# Substitutions in a nanobody designed against ribosome-binding factor A

The starting design is a 113-residue nanobody (VHH) modelled against a mostly helical face of ribosome-binding factor A from Candidatus Berkelbacteria. All structures and binding effects described here are computed, and none come from measurements.

Target sequence, possibly a single domain of the protein: MSHRQEKLSALFKKEISILIQETIPEEMGIVTLTELELTANIKEAKVYISLLDKSKEKEALKILNANSKGFQYFLGRKFRMKFTPKLIFLIDHGLDNIEKIDKILRKVSKK

Starting nanobody: EVQLVESGGGVVQPGGSLRLSCVASRIDFKYHPFAWYRQTPGNQRDWLATISVGSDTFYADSVKGRFTVSRDNAKNTVYLQMNSLRPEDTALYYCRDLLEGYWGQGTLVTVSS

Predicted complex (target, then binder):
Amino acid sequence: MSHRQEKLSALFKKEISILIQETIPEEMGIVTLTELELTANIKEAKVYISLLDKSKEKEALKILNANSKGFQYFLGRKFRMKFTPKLIFLIDHGLDNIEKIDKILRKVSKK
Amino acid sequence: EVQLVESGGGVVQPGGSLRLSCVASRIDFKYHPFAWYRQTPGNQRDWLATISVGSDTFYADSVKGRFTVSRDNAKNTVYLQMNSLRPEDTALYYCRDLLEGYWGQGTLVTVSS
């Protein structure tokens, strides 16, 4: 990833985190942006999210992806970009895997 | 900068209907998603409905089936059609621009006999 792509990724993470906070109803609980993946050609950005309330994951994804064109428009305007990547929101299962591994490690150390 | 003006609130009997309007200005309306909220005294604002850029709609369980959100991009207006109104729907109703985070001033709905 180039220096330009690294800087852009950091700026997008900050702004998309704000957009998530503004868009997701508070009753769905805490929604966190955990990872942002820009493609090499900067045509797509995969935005990984994690929810505290797992039962709300599908609805949160539906809301965020339904508004992704508005988010793309907003980012393009804010950063004055000629071509703004499409945003695709996905659930980050990596935290679930870390919890499983940590649980296994705790079981081993307790013995 | 962004200006949202709600209207259409009033007094209605239980079982009645109202249509709220939210007129937005100083934005490129077609690119903005919007939401409706309501607030009763002493409580936080409750989310009711969201309408996406593409007019997909999402509703809180408490109003699903009774309320319908819609938009008219030509008129820079978001609507909330409220049917089968109940006394517990009495509240100040707000629209919100979800890209900029701005709120309107609210319009009061009172449901009483």
């Amino acid at each position: 990833m180039s220096h330009r792509q690294e800087k852009l990724s950091a700026l997008f993470k900050k702004e998309i985190s704000i957009l998530i906070q503004e868009t997701i109803p508070e009753e769905m609980g805490i929604v966190t942006l955990t990872e942002l993946e820009l493609t090499a050609n900067i045509k797509e950005a995969k935005v990984y999210i994690s929810l505290l309330d797992k039962s709300k994951e599908k609805e949160a994804l539906k809301i965020l992806n339904a508004n992704s064109k508005g988010f793309q428009y907003f980012l393009g305007r804010k950063f004055r970009m000629k071509f703004t990547p499409k945003l695709i929101f996905l659930i980050d299962h990596g935290l679930d895997n870390i919890e499983k591994i940590d649980k296994i490690l705790r079981k081993v150390s307790k013995k | 900068e962004v200006q949202l003006v709600e209207s259409g609130g009033g007094v209605v009997q239980p079982g009645g209907s109202l249509r709220l309007s939210c007129v937005a200005s100083r934005i490129d309306f077609k690119y903005h998603p919007f939401a409706w909220y309501r607030q009763t005294p002493g409580n936080q604002r409750d989310w009711l409905a969201t309408i996406s850029v593409g007019s997909d709609t999402f509703y809180a369980d408490s109003v699903k089936g009774r309320f319908t959100v819609s938009r008219d991009n030509a008129k820079n207006t978001v609507y909330l059609q409220m049917n089968s109104l109940r006394p517990e729907d009495t509240a100040l109703y707000y629209c919100r621009d979800l890209l900029e985070g701005y709120w309107g001033q609210g319009t009061l709905v009172t449901v009483s006999s």

Numbering runs sequentially along each chain and follows no antibody scheme. In CDR1, the binder's Tyr31 rests against target Tyr73, and Pro33 against target Asn67. In CDR2, Ser52, Asp56 and Phe58 gather around target Ala66, with Phe58 also covering target Lys62 and Ile63. Framework Trp47 lies over the target's Pro25 and Glu27.

CDR3 mixes hydrophobic and charged contacts. Leu98 meets target Thr23, and Leu99 sits against target Gly70, Phe71 and Phe74. On either side, Arg96 forms a salt bridge with target Glu22, and Glu100 forms one with target Arg77.

Each candidate carries a substitution in the binder and is compared with the current lead, which at first is the starting design.

## 1. p.Thr50Val

Where p.Thr50Val is made, this binder's predicted affinity slips a long way. Thr50, in CDR2, only grazes target Asn67, yet with valine the model finds no dependable binding pose. The two side chains are nearly the same shape, so the hydroxyl may matter, perhaps in organizing the binder itself. The slight target contact alone does not explain the loss.

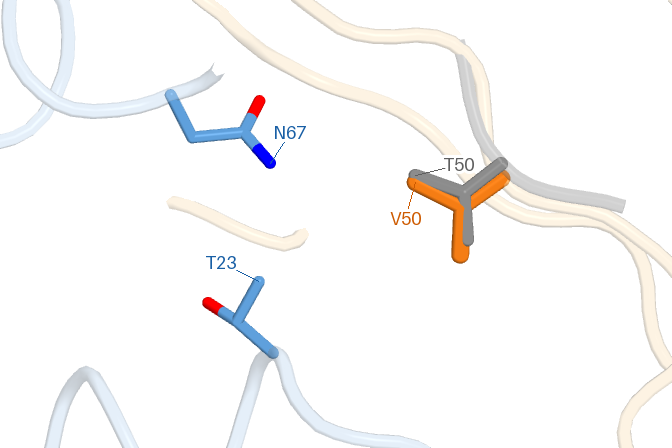
Close-up of p.Thr50Val with target Thr23 and Asn67, showing the old side chain in gray, the new one in orange and target residues in blue. In every panel, a dashed line is a polar contact in that particular model; a bond that most other predictions lack is treated as absent in the text.

## 2. p.His32Tyr

Per the model, p.His32Tyr probably enhances recognition of the target. His32, in CDR1, makes only glancing contact with target Tyr73 and Arg77, whereas tyrosine forms a hydrogen bond to Arg77. The likely advantage is reach: the position stays aromatic and now holds a hydroxyl far enough out to meet the arginine. This candidate becomes the current lead.

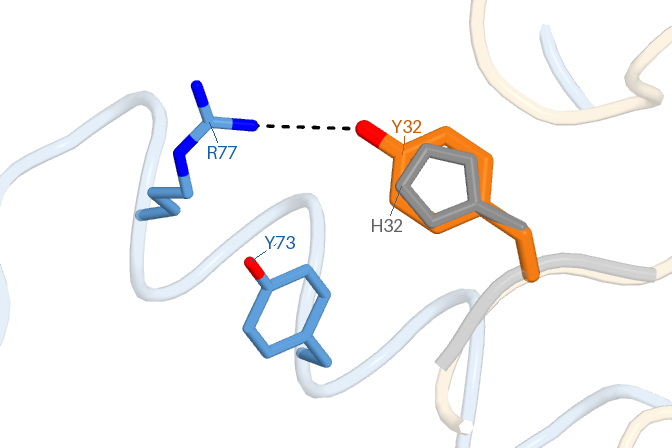
Close-up of p.His32Tyr with target Tyr73 and Arg77.

## 3. p.Pro33Val

According to the prediction, the p.Pro33Val variant binds the target far worse than the current lead. Both residues sit against target Asn67, so the contacts offer no explanation. Proline restricts the backbone in a way valine cannot, and it may help hold CDR1 in shape.

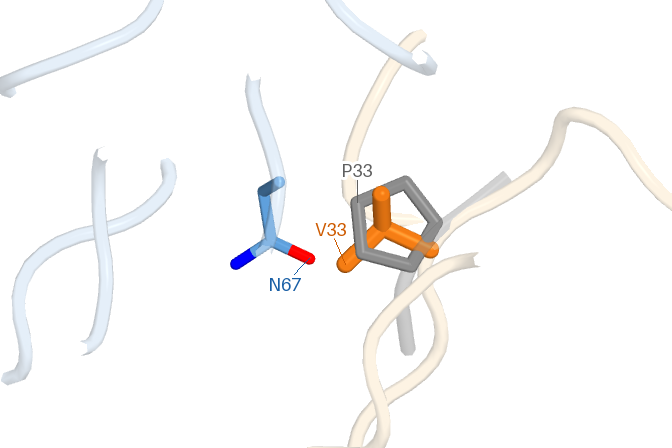
Close-up of p.Pro33Val with target Asn67.

## 4. p.Ser52Asn

With p.Ser52Asn, computed affinity drops sharply. Ser52, in CDR2, fits against target Ala66, while asparagine only brushes Ala66 and Asn67. A larger side chain making less contact suggests that the amide cannot settle into the space where this loop approaches the helix.

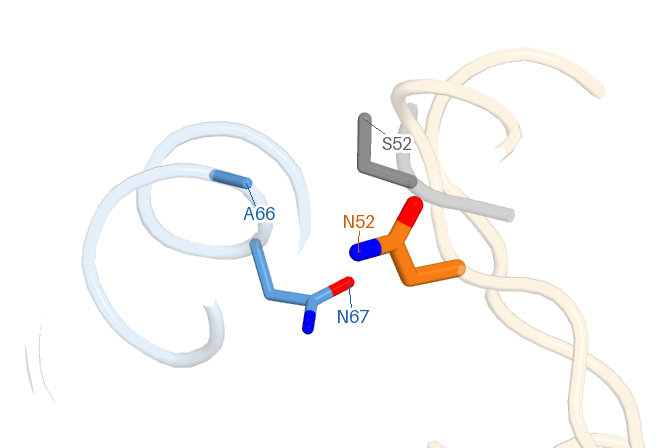
Close-up of p.Ser52Asn with target Ala66 and Asn67.

## 5. p.Asp28Asn

In the model, p.Asp28Asn probably leaves recognition of the target intact. This CDR1 position lies at the edge of the interface, where aspartate and asparagine both just reach target Tyr73. The swap removes a negative charge at nearly constant size, so that charge appears to contribute little. The current lead keeps Asp28.

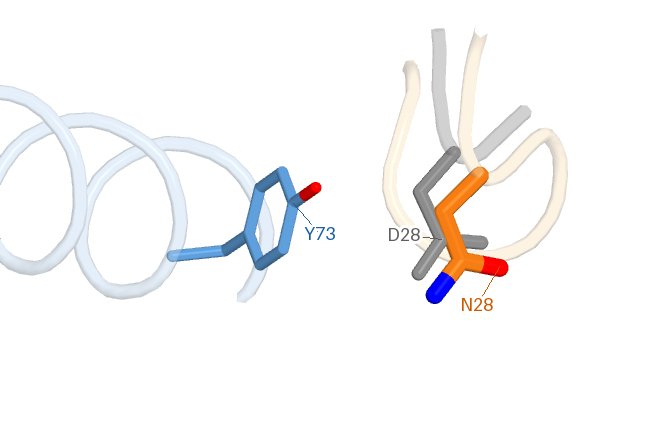
Close-up of p.Asp28Asn with target Tyr73.

## 6. p.Asp28Gly

The p.Asp28Gly variant is predicted to bind worse than the current lead. The faint contact with target Tyr73 persists and gives no reason for the decline. Since asparagine is tolerated, lost charge is an unlikely cause. Glycine may instead make CDR1 too flexible.

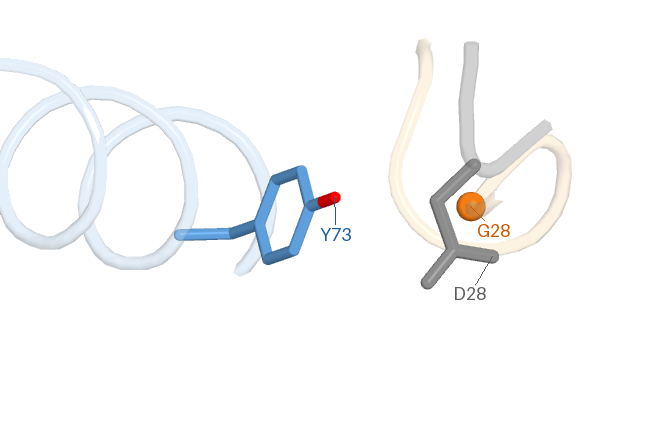
Close-up of p.Asp28Gly with target Tyr73.

## 7. p.Arg96Gly

Once p.Arg96Gly is introduced, modelled affinity slips. Arg96, at the base of CDR3, pairs with target Glu22, and glycine keeps no stable contact with the target. Leaving that carboxylate without its polar partner is a plausible cost, though removing the whole side chain could also loosen the loop.

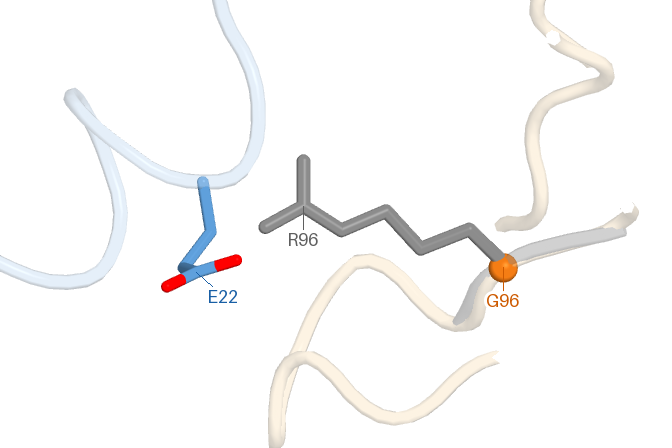
Close-up of p.Arg96Gly with target Glu22.

## 8. p.Tyr32Lys

Per the model, p.Tyr32Lys probably impairs recognition severely. The hydrogen bond to target Arg77 disappears, and lysine finds no lasting partner. Elsewhere, binder Asp28 settles against target Tyr73, while binder Glu100 loses the contact it makes with target Phe74 in the current lead. A flexible, positively charged side chain seems a poor replacement for a ring beside an arginine.

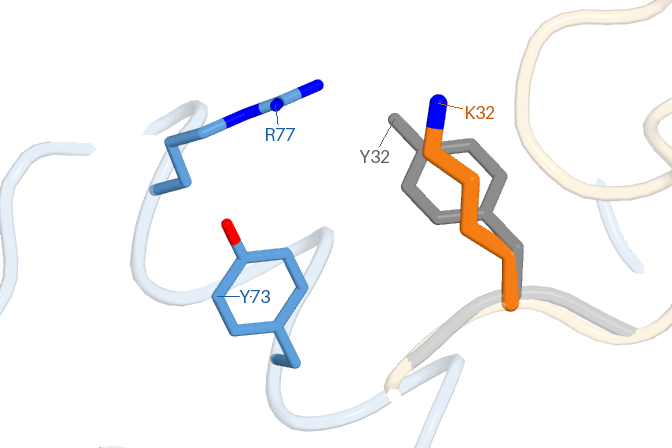
Close-up of p.Tyr32Lys with target Tyr73 and Arg77.

## 9. p.Glu100Ile

According to the prediction, the p.Glu100Ile variant binds worse than the current lead. Glu100, in CDR3, both lies against target Phe74 and forms a salt bridge with target Arg77. Isoleucine cannot pair with the arginine and only skims Phe74, so extra hydrophobicity buys no extra packing. Both contacts suffer together, and either could account for the result.

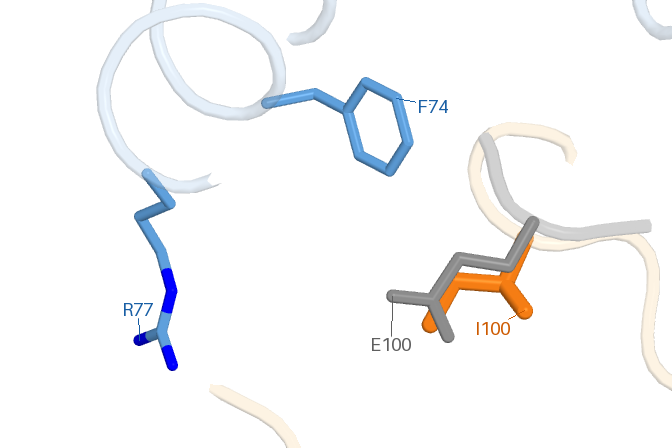
Close-up of p.Glu100Ile with target Phe74 and Arg77.

## 10. p.Leu99Gly

Where p.Leu99Gly is made, predicted affinity falls steeply. Leu99, in CDR3, nestles against target Gly70, Phe71 and Phe74, and without its side chain the model cannot place the binder reliably. A helical glycine leaves room beside the phenylalanines that suits a branched nonpolar group, so Leu99 probably acts as a hydrophobic anchor.

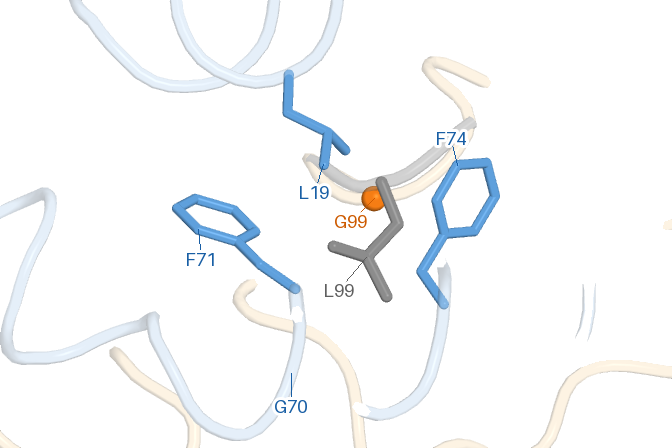
Close-up of p.Leu99Gly laid onto the earlier design's pose, with target Leu19, Gly70, Phe71 and Phe74.

## 11. p.Gly54Thr

The model suggests that p.Gly54Thr enhances recognition of the target. Gly54, in CDR2, has no consistent target contact, while threonine lightly touches target Ala66. Next door, binder Val53 gains packing against target Asn67. Threonine's own contact is so slight that the benefit may come from steadying the loop and seating its neighbor. This candidate becomes the current lead, with Tyr32 carried forward.

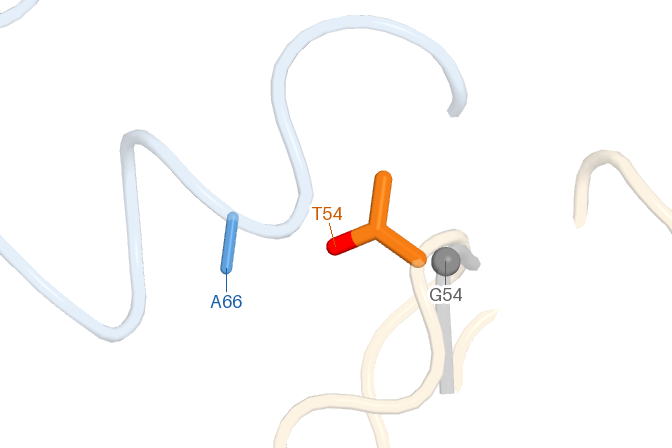
Close-up of p.Gly54Thr with target Ala66.

## 12. p.Val53Arg

The p.Val53Arg variant is expected to bind far worse than the current lead. Val53 engages target Asn67 through both packing and a backbone hydrogen bond, and arginine leaves the complex with no trustworthy pose. Its length may keep CDR2 from lying close to the helix, and its charge may be unwelcome near target Lys69. Without a reliable structure, both ideas remain tentative.

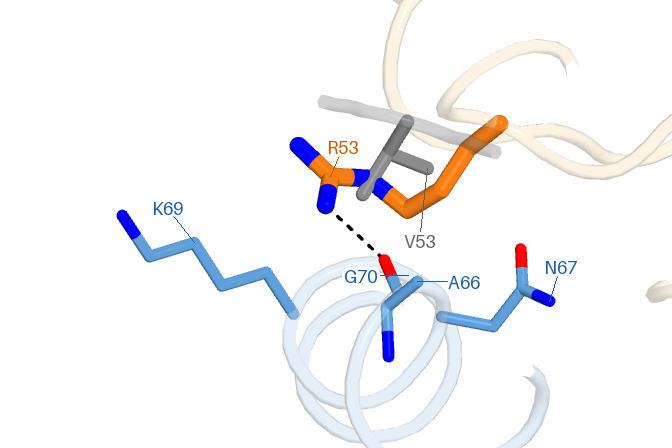
Close-up of p.Val53Arg with target Ala66, Asn67, Lys69 and Gly70.

## 13. p.Leu98Phe

With p.Leu98Phe, computed affinity declines steeply. Leu98, in CDR3, rests on target Thr23, and phenylalanine extends that contact to target Glu22. However, binder Val53 loses its packing against target Asn67, and binder Glu100 comes away from target Phe74. The bulkier ring probably props the interface apart, trading a local gain for a poorer overall fit.

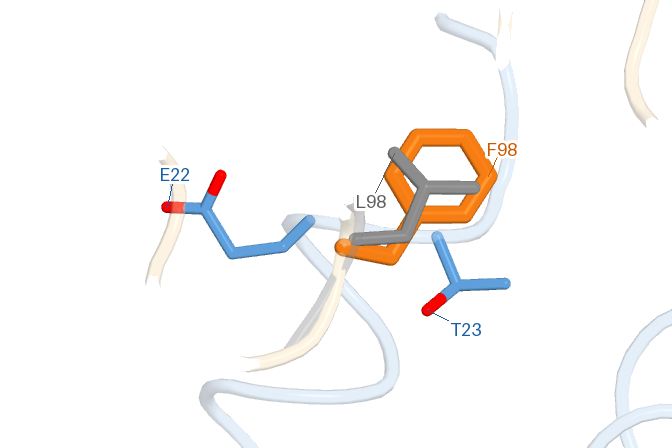
Close-up of p.Leu98Phe with target Glu22 and Thr23.

## 14. p.Tyr32Asp

Per the model, p.Tyr32Asp probably does major damage to recognition. In the current lead, Tyr32 lies against target Tyr73 as well as hydrogen bonding to target Arg77. Aspartate holds neither contact, and the binder shifts on the target. An acid might seem a natural partner for arginine, but this one is probably too short. With lysine also faring badly, the position appears to need the ring's shape and reach more than a charge.

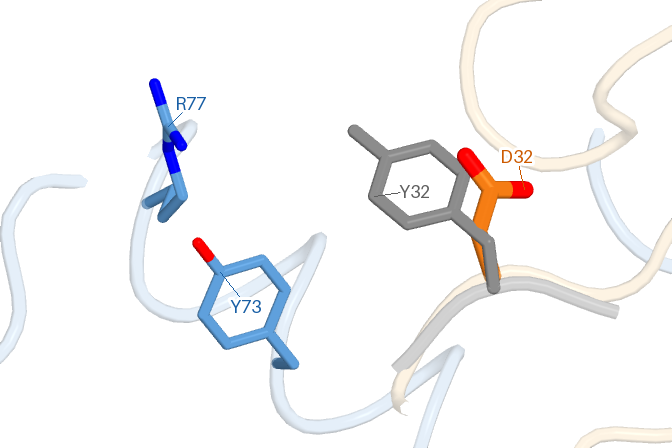
Close-up of p.Tyr32Asp with target Tyr73 and Arg77.

## 15. p.Ser52Ala

According to the prediction, the p.Ser52Ala variant binds better than the current lead. Alanine keeps serine's contact with target Ala66, and binder Thr54 now packs there too. Binder Asp56 lets go of Ala66, and the salt bridge between binder Glu100 and target Arg77 is lost, so that bridge is evidently not essential.

Taken with the asparagine result, this suggests a tight spot where a small nonpolar side chain lets CDR2 sit closer. This candidate becomes the current lead, retaining Tyr32 and Thr54.

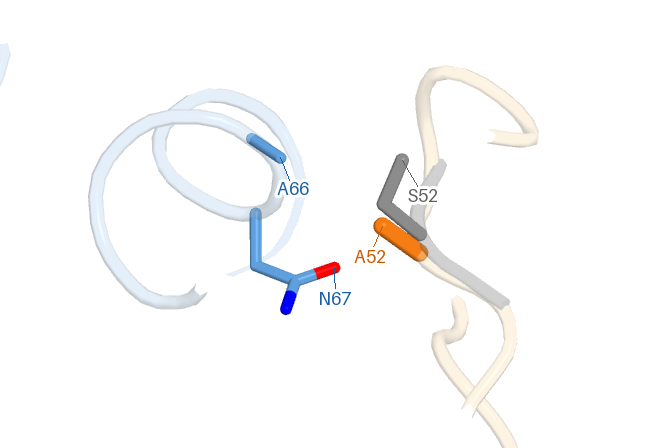
Close-up of p.Ser52Ala with target Ala66 and Asn67.

## 16. p.Arg96His

Where p.Arg96His is made, this binder's predicted affinity is preserved. Histidine replaces the salt bridge to target Glu22 with a hydrogen bond. Binder Leu98 regains packing against target Thr23, absent in the current lead, and binder Glu100 recovers its salt bridge to target Arg77. Given the loss with glycine, a polar partner for Glu22 seems useful, though it need not be arginine, and the recovered contacts may offset a weaker pairing. The current lead keeps Arg96.

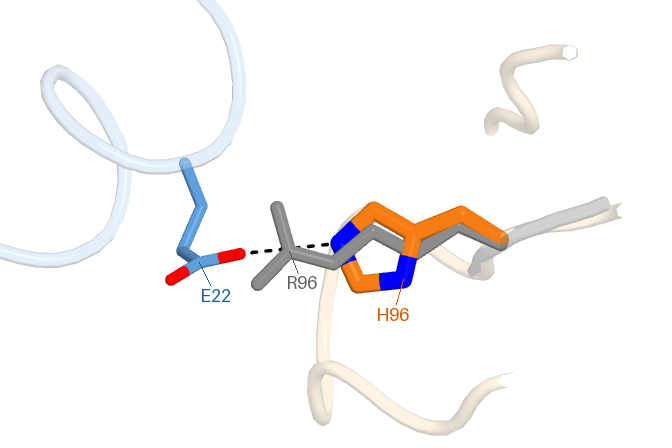
Close-up of p.Arg96His with target Glu22.

## The resulting design and what the target wants

The best design overall is p.His32Tyr + p.Ser52Ala + p.Gly54Thr. It is predicted to bind far better than the starting nanobody, with a confidently modelled interface.

Final sequence: EVQLVESGGGVVQPGGSLRLSCVASRIDFKYYPFAWYRQTPGNQRDWLATIAVTSDTFYADSVKGRFTVSRDNAKNTVYLQMNSLRPEDTALYYCRDLLEGYWGQGTLVTVSS

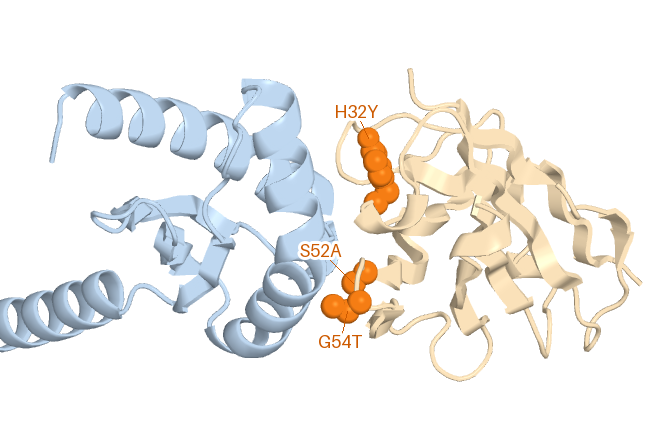
The whole final complex, with the target in pale blue, the binder in pale orange and the side chains that differ from the start as orange spheres.

The predictions favor a binder that lies closely along the target helix running through Ala66, Asn67, Gly70, Tyr73, Phe74 and Arg77. They favor leucine at binder position 99 as the anchor against target Gly70, Phe71 and Phe74. At position 32 they favor tyrosine, whose ring meets target Tyr73 and whose hydroxyl can reach target Arg77, with Pro33 kept beside it.

Against target Ala66 and Asn67, compact CDR2 side chains fare best: Thr50, Ala52, Val53 and Thr54. These allow a close approach, and in the final model Thr54 forms a backbone-to-backbone hydrogen bond with Ala66. Along CDR3, the predictions favor a hydrogen-bond donor at position 96 for target Glu22, leucine over phenylalanine at 98, and glutamate over isoleucine at 100 beside target Phe74.

Binder Tyr31, Trp47 and Phe58 also sit in the interface, but no candidate tests them. Also untested is framework Asp61, which ends up near the like charge of target Glu27.

The predictions argue against larger side chains at binder positions 52, 53 and 98, lysine or aspartate at 32, and glycine at 28, 96 or 99. Even the modest changes to valine at 33 and 50 are predicted to be costly, so a residue's visible contacts are an incomplete guide to how freely it can be replaced.